# Shaping a nanobody against a nuclear transport factor 2 family protein

The target is a nuclear transport factor 2 family protein from Actinomycetota, or possibly one domain of it.

Target sequence: MTAPGAVDAPGTVADRIAITDVLLCYAHAVDRQDLDLARSCYHPDAVDDHGRYSGGVDGLIEFFAALGSTLRRTFHQMGPPWIRFTGPGTALAETYCLYRRETHDSAPEDAVLQGLRYLDRLERRDGRWAIAERTVVLDWEQSGARAPAVPAGPTWKRGALGDADPSAPFLRSG

The site spans a short strand (Y53, S54, G55), the loop residues flanking it (R52, G56) and a helix (G59, E62, F63, A66, L67, T70).

Starting nanobody: EVQLVESGGGVVQPGGSLRLSCVASRIIVSKTFMAWYRQTPGNQRDWLATISPSGKIDYADSVKGRFTVSRDNAKNTVYLQMNSLRPEDTALYYCRDLIRDYWGQGTLVTVSS

Predicted starting complex, target first:
Amino acid sequence: MTAPGAVDAPGTVADRIAITDVLLCYAHAVDRQDLDLARSCYHPDAVDDHGRYSGGVDGLIEFFAALGSTLRRTFHQMGPPWIRFTGPGTALAETYCLYRRETHDSAPEDAVLQGLRYLDRLERRDGRWAIAERTVVLDWEQSGARAPAVPAGPTWKRGALGDADPSAPFLRSG
Amino acid sequence: EVQLVESGGGVVQPGGSLRLSCVASRIIVSKTFMAWYRQTPGNQRDWLATISPSGKIDYADSVKGRFTVSRDNAKNTVYLQMNSLRPEDTALYYCRDLIRDYWGQGTLVTVSS
Repeated sequence: MTAPGAVDAPGTVADRIAITDVLLCYAHAVDRQDLDLARSCYHPDAVDDHGRYSGGVDGLIEFFAALGSTLRRTFHQMGPPWIRFTGPGTALAETYCLYRRETHDSAPEDAVLQGLRYLDRLERRDGRWAIAERTVVLDWEQSGARAPAVPAGPTWKRGALGDADPSAPFLRSG
Repeated sequence: EVQLVESGGGVVQPGGSLRLSCVASRIIVSKTFMAWYRQTPGNQRDWLATISPSGKIDYADSVKGRFTVSRDNAKNTVYLQMNSLRPEDTALYYCRDLIRDYWGQGTLVTVSS
């Protein structure tokens, strides 16, 4: 087992950045309900133990679609991953996440806040890193009344799902 | 609010069969993930099987080959067919909607001579 901070660990700085980018892209994809992008964070044969759902990527994306139809919004605040390379093109990552969700028709108790960790095995295939195996760990959970929104004012750009989100035209610019 | 009602539990001898039903209201079973679990006293609920909206079914290794899930969309019902029952299958059996995270009240299955 390699000590934290060891310089001689296998893998390059570019590999570390690419892995981190995949994990951050996942948070964007699920929070924006961009299911094609969420799928792209996984290898096709990956498995995911996601609390309520366990199985392959096709079922996971189907689960995200079904769950997403009940959600007003989600927010995944991802911490930096703790990455350990286990060989050429293989890595383990542990990522902390503060996760909040709100449902449609919300009774005040439909807001849920969770402390999560993602335990990921990633593989580089054909020059691309992606998740090969994921386990989502629930460390703690809070639910309760959602406080009434205090309007932020008319000039704020507001988050939305899919192409309605300001990131959609932003990511197409160039 | 989602309501799930399990039925079909009872007492059966080892080697016997039972079919459990889970009738849903305020959801459409073909548009959600429905799953079966069981629980013995003092233990967590164990996952047994899941059926997806597309009809993909997954089973826990402990019941694969003996238990079969099916769905009747017209009756808004999910079934668990349990064959070759063993004393260790004795438990309270629950259905669950994985999307809205609702549970039924459970139906008791007792396998004993």

Both chains are numbered sequentially, with no antibody numbering scheme. All structures and binding outcomes here are computer predictions, not measurements. Mutations are always in the nanobody, and each mutant is built on and compared with the baseline, the best design so far, beginning with this one.

## The CDR1 and CDR3 contacts

The mutant F33Y with R96S ranks far lower than the baseline. In CDR1, F33 normally rests against target Y53, E62 and F63, while R96 in CDR3 lies alongside target R52. The mutant has no reliable placement, so the added hydroxyl and the shortened side chain cannot be judged separately.

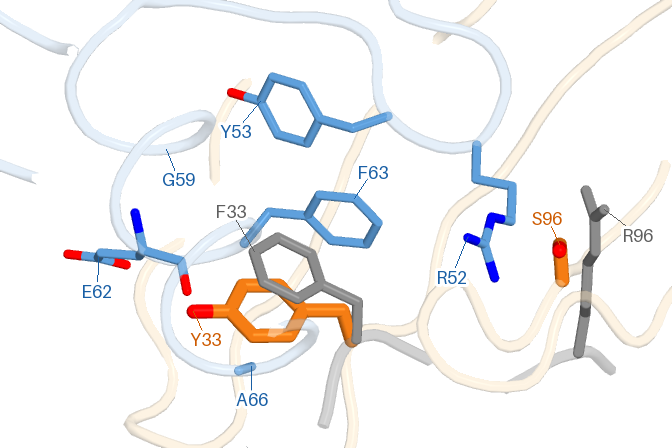
F33Y and R96S near target R52, Y53, E62 and F63, with old side chains gray, new ones orange and target residues blue. Each close-up shows one of several predicted models, with close polar atoms joined by dashes; the discussion ignores those that don't recur across predictions.

Pairing R96E with I99F also ranks far lower. I99 in CDR3 ordinarily hydrogen-bonds to target R52 through its backbone and fits its side chain against F63, A66 and L67. Glutamate might seem a natural partner for R52, and phenylalanine for that hydrophobic patch, but no dependable pose emerges.

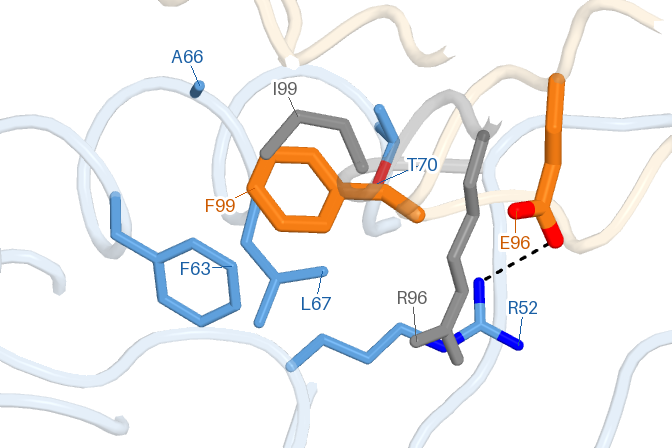
I99F and R96E beside target R52, F63, A66 and L67.

With F33K, S52A and L98G, the ranking falls sharply. The binding geometry becomes uncertain. Lysine puts a charge where a ring met target aromatics, alanine removes the CDR2 hydroxyl that bonded to target E62, and glycine may loosen the CDR3 backbone that holds target R52.

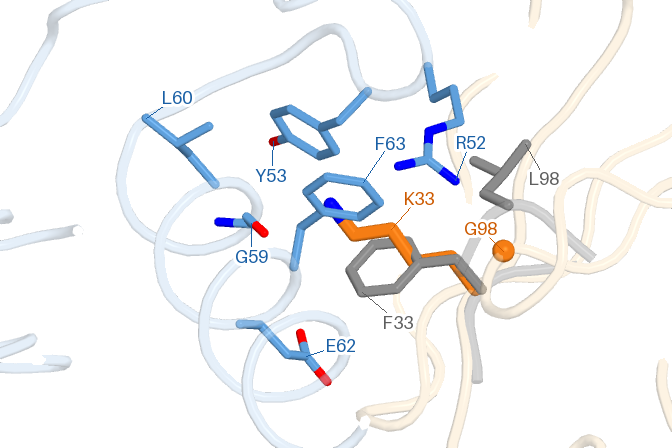
F33K and L98G laid onto the baseline pose, near target R52, Y53, E62 and F63.

P53Y, R96M and R100F together rank much lower. Nanobody P53 had leaned on target E62, R96 had met target R52, and R100 had only grazed R52 and T70. Two positive charges disappear and two aromatic rings arrive, but without a trustworthy pose the cause stays open.

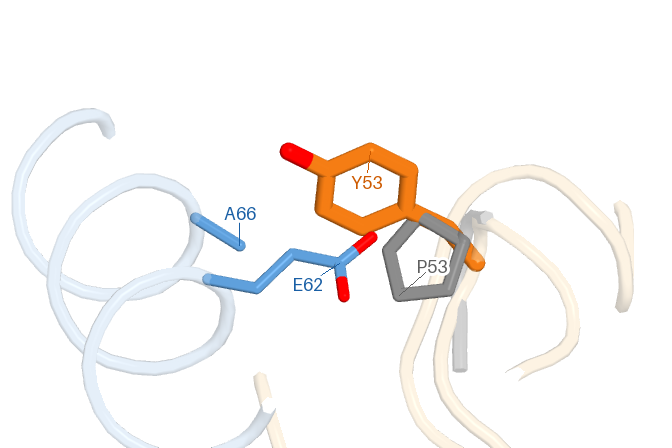
P53Y next to target E62 and A66.

Combining F33L, S52A and D101A leaves the ranking about level, and the baseline stays. Leucine keeps contact with target Y53 and F63, suggesting that a nonpolar side chain can stand in for the ring. A52 touches target E62 without a hydrogen bond, and A101 in CDR3 hardly reaches target R52. New contacts may compensate: nanobody Y37 and T50 bond to the backbone of target R52 and S54, respectively, and W47 meets target G55.

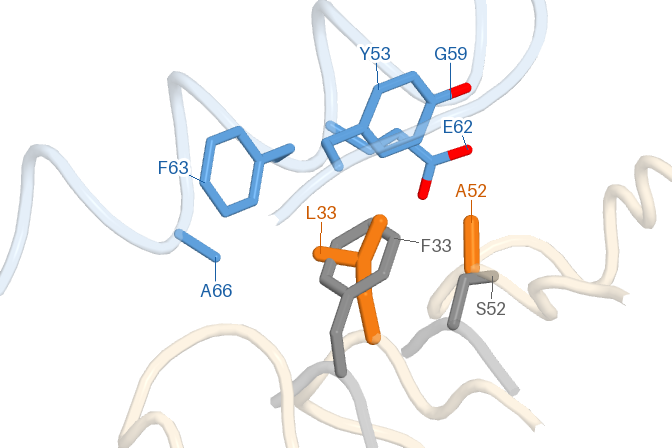
F33L and S52A among target Y53, G59, E62 and F63.

The set S52G, R96K and I99R ranks far lower. The nanobody adopts a different pose, in which G52 and K96 make no lasting contact and R99 forms a salt bridge with target E62. That charge pair apparently cannot replace the original arrangement, with isoleucine against the hydrophobic helix face.

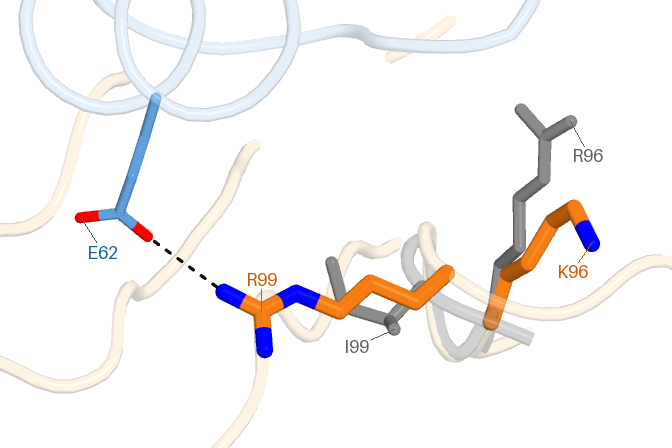
I99R and R96K with target E62, the baseline nanobody laid onto the new pose.

A steep drop in rank follows S54Y, I99V and R100A. Nanobody S54 in CDR2 had hydrogen-bonded to target E62 through both backbone and side chain, whereas tyrosine merely lies against it. Nanobody S52 and P53 lose E62 too. The shorter V99 no longer reaches target L67, and A100 makes no stable contact. L98 gains target F63, which seems small compensation.

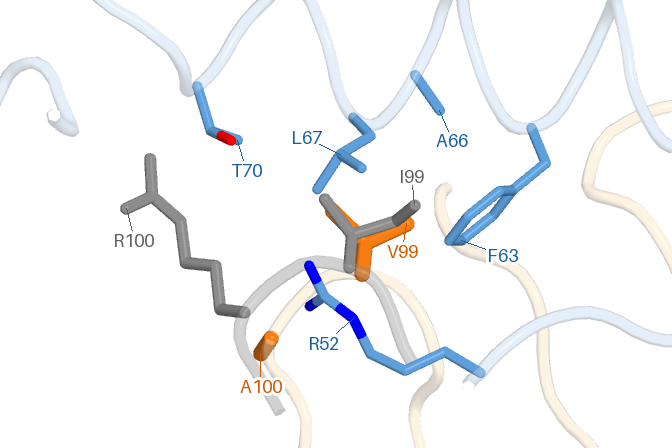
I99V and R100A near target R52, F63, A66, L67 and T70.

F33Y with L98Q ranks well below the baseline. Both mutations add polarity, one beside target Y53 and F63, the other where the nanobody backbone bonds to target R52. The complex is too uncertain to show which matters more.

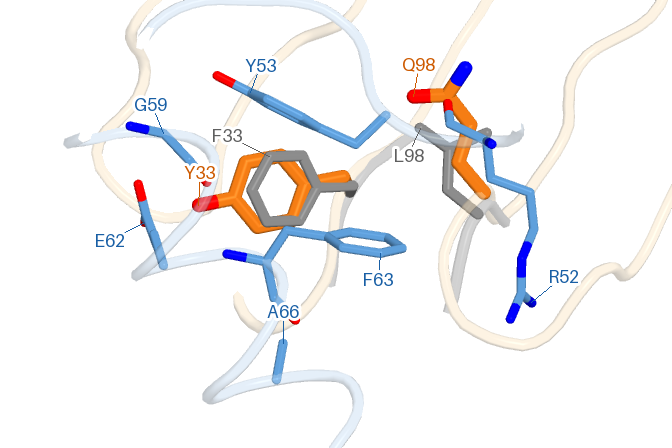
F33Y and L98Q laid onto the baseline pose, near target R52, Y53, E62 and F63.

For F33Y, S52T and L98Y, the ranking is again far lower. Y33 bonds to the backbone of target F63 and touches A66, but leaves Y53 and E62, while T52 only brushes E62. Y98 keeps its backbone bond to target R52 and lies against it, yet I99 and D101 both lose R52, with I99 picking up T70. The new contacts appear to come at the expense of established ones.

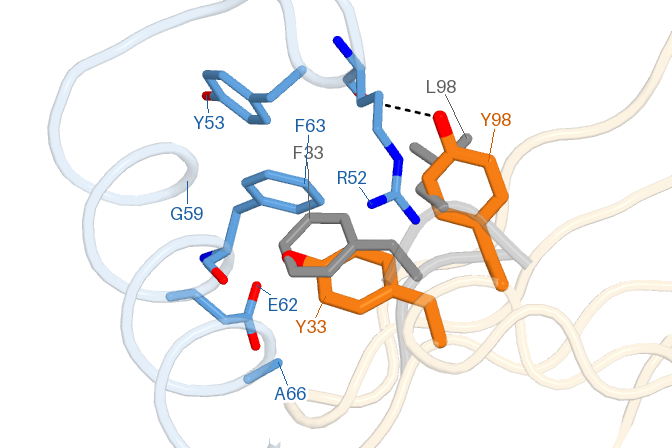
F33Y and L98Y among target R52, Y53, E62, F63 and A66.

## CDR2 and the surface around target E62

P53G plus R100Y ranks about the same, so neither mutation is kept. Glycine trades proline's contact with target E62 for a backbone hydrogen bond, which proline, lacking an amide hydrogen, cannot donate. Y100 settles against target T70. These extra interactions bring no net gain, perhaps because glycine also makes the loop more flexible.

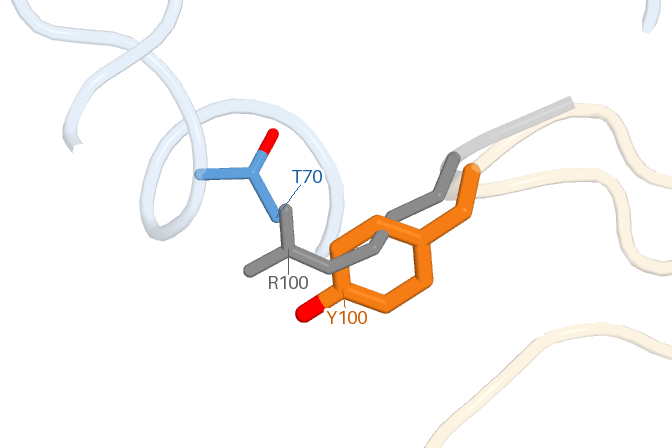
R100Y beside target T70.

The mutant carrying S52G, P53W and L98Q ranks far lower. G52 loses the hydrogen bond to target E62, and the bulky W53 meets target A65 and A66 instead of E62. Q98 adds contact with target R52, including a bond to its backbone, so the weakened hold on E62 is a plausible but unproven cause.

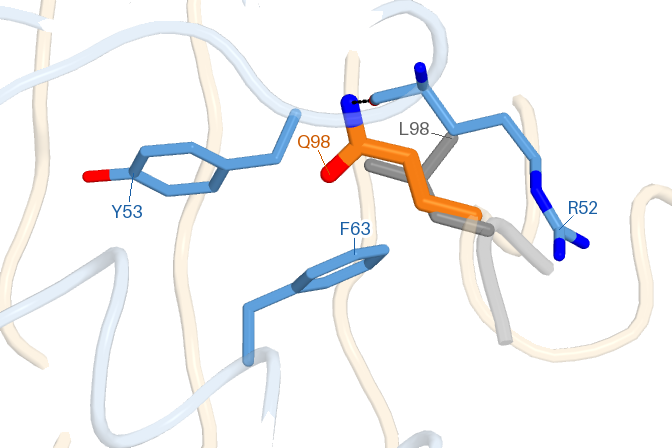
L98Q near target R52, Y53 and F63.

F33M, S54Y and R96Q send the ranking far down. No convincing pose remains. The mutations alter the ring against target F63, the serine bonded to target E62 and the arginine beside target R52 all at once, so none can be singled out.

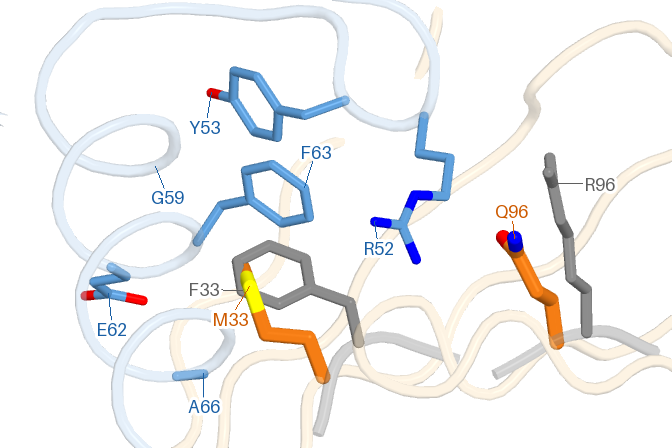
F33M and R96Q near target R52, Y53, E62 and F63.

With S52E, L98I and R100K, the mutant ranks lower. E52 only skims target Y53 and G59, and nanobody P53 and S54 lose target E62 as well, possibly because the two glutamates repel. I98 gains contact with target R52, Y53 and F63, but K100 has no steady partner, and R96 now brings its positive charge close to that of R52.

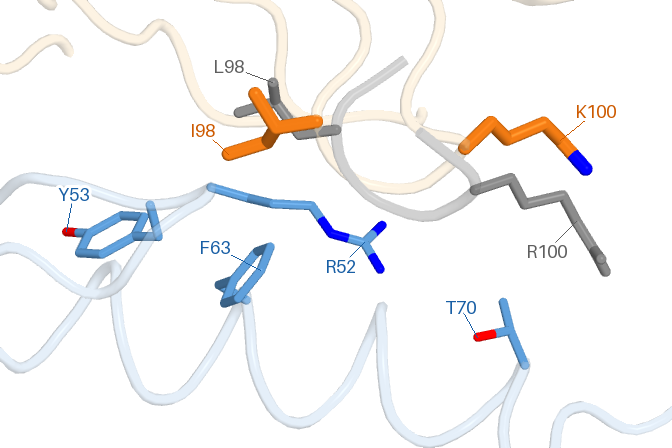
L98I and R100K near target R52, Y53, F63 and T70.

P53I together with K56R ranks higher. Both lie in CDR2. Isoleucine replaces proline's contact with a backbone hydrogen bond to target E62. Where lysine only grazed target D58 and G59, arginine lies against D58 and forms a salt bridge with it. Either polar interaction could explain the gain, and both mutations enter the baseline.

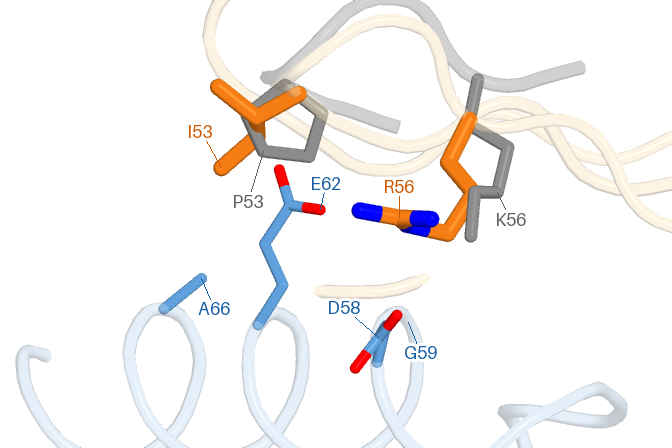
K56R and P53I beside target D58, G59 and E62.

Against this new baseline, S52I with I99L ranks lower. L99 preserves the contacts of isoleucine. I52, however, swaps the bond to target E62 for contact with G59, and nanobody I53 and S54 lose their backbone bonds to E62. That loss seems to outweigh new contacts from nanobody W47, T50 and D58 to the target's S54 to G56 stretch.

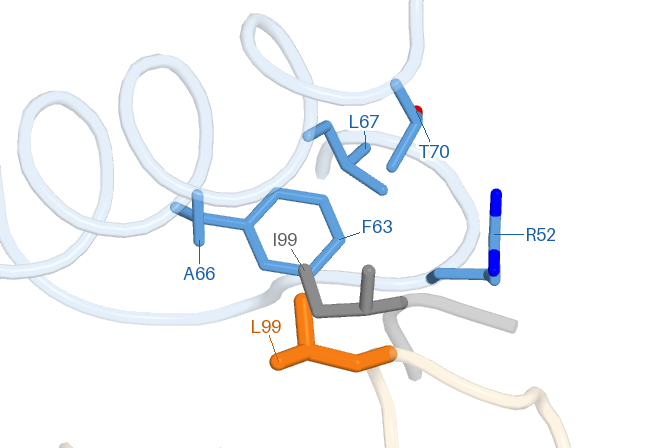
I99L against target R52, F63, A66 and L67.

## From CDR3 to the target's strand edge

R56Y and L98Y yield a far lower rank. Tyrosine cannot reproduce the salt bridge to target D58, and a larger ring replaces the leucine that lay against target R52. With the pose unresolved, neither explanation can be checked.

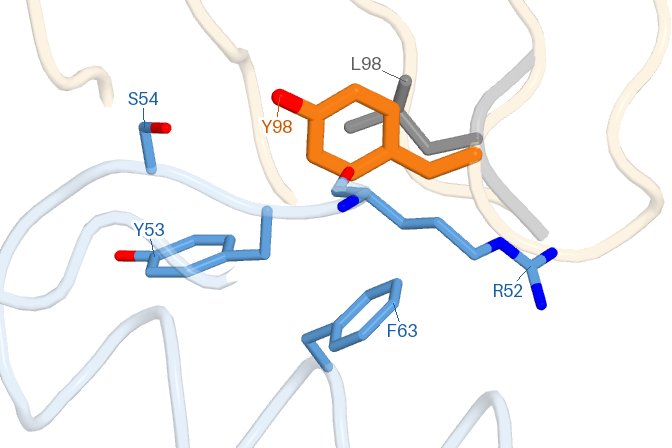
L98Y near target R52, Y53, S54 and F63.

The combination F33R, I53L and D101E also ranks far lower. It cannot be placed reliably on the target. I53L, at the backbone bond to target E62, and D101E, beside target R52, are chemically mild, so a charge facing target Y53 and F63 is the likelier culprit, though it is not isolated.

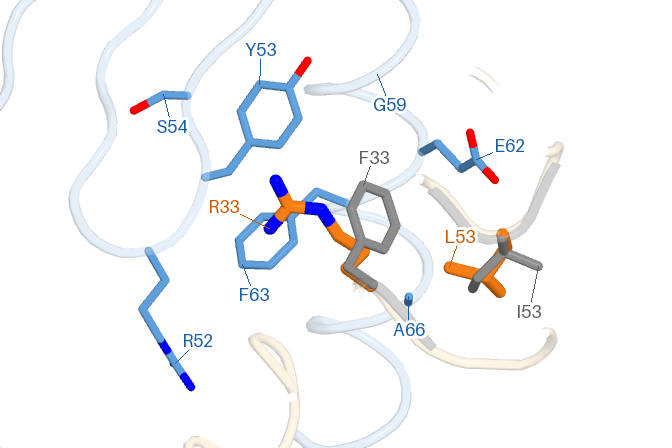
F33R and I53L laid onto the baseline pose, near target Y53, E62 and F63.

S52F, R56G and D58E lift the ranking higher, and this mutant becomes the baseline. F52 gives up serine's hydrogen bond but spreads its ring over target Y53, G59 and E62, while nanobody I53 and S54 keep their bonds to E62. Nanobody G56 abandons the salt bridge. In CDR2, the longer E58 stays against target G55 and bonds to the backbone of target G56, where aspartate had bonded to target Y53. Broader packing plausibly offsets the lost polar contacts, but the credit belongs to the set.

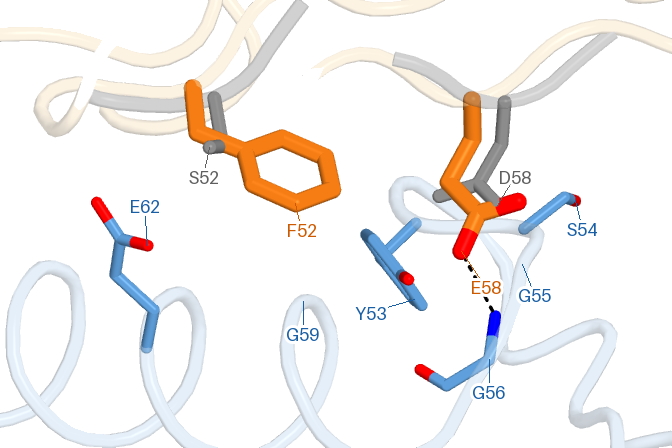
D58E and S52F among target Y53, G55, G56, G59 and E62.

## What the target favors

The best design overall carries S52F, P53I, K56G and D58E. It ranks higher than the start, and its interface is predicted with confidence.

Final nanobody: EVQLVESGGGVVQPGGSLRLSCVASRIIVSKTFMAWYRQTPGNQRDWLATIFISGGIEYADSVKGRFTVSRDNAKNTVYLQMNSLRPEDTALYYCRDLIRDYWGQGTLVTVSS

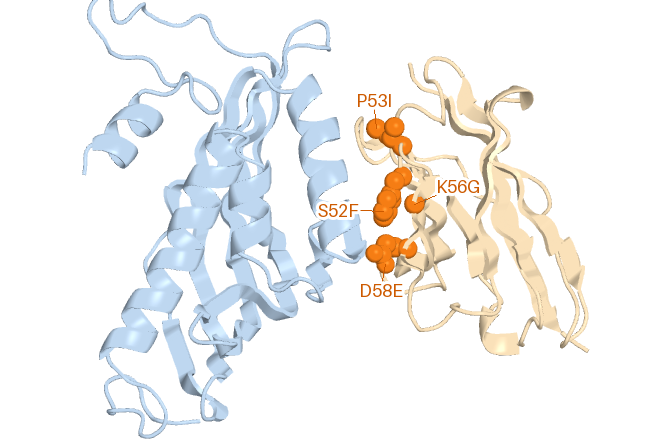
The whole final complex, with the target pale blue, the nanobody pale orange and side chains that differ from the start as orange spheres.

The predictions favor nonpolar side chains against the target's aromatic and helical surface: F33 against Y53 and F63, F52 over Y53 and G59, and I99 against F63, A66 and L67. Leucine at 33 is tolerated in one combination, while every mutant with tyrosine, methionine or a positive charge there ranks far lower.

At target E62, they favor backbone hydrogen bonds from nanobody positions 53 and 54, with a small hydroxyl side chain at 54. The hydroxyl at 52 and the salt bridge from 56 appear dispensable. Nanobody E58 and framework W47 cover the target's S54 to G56 stretch.

Around target R52, they favor keeping R96, L98 and I99, with the backbone bonds from the latter two; D101 adds a contact that seems less essential. Every mutant altering 96, 98 or 99 ranks lower, although always alongside other mutations. The changes to avoid are those that unsettle this CDR3 arrangement, put charge on the hydrophobic patch or pull CDR2 away from E62.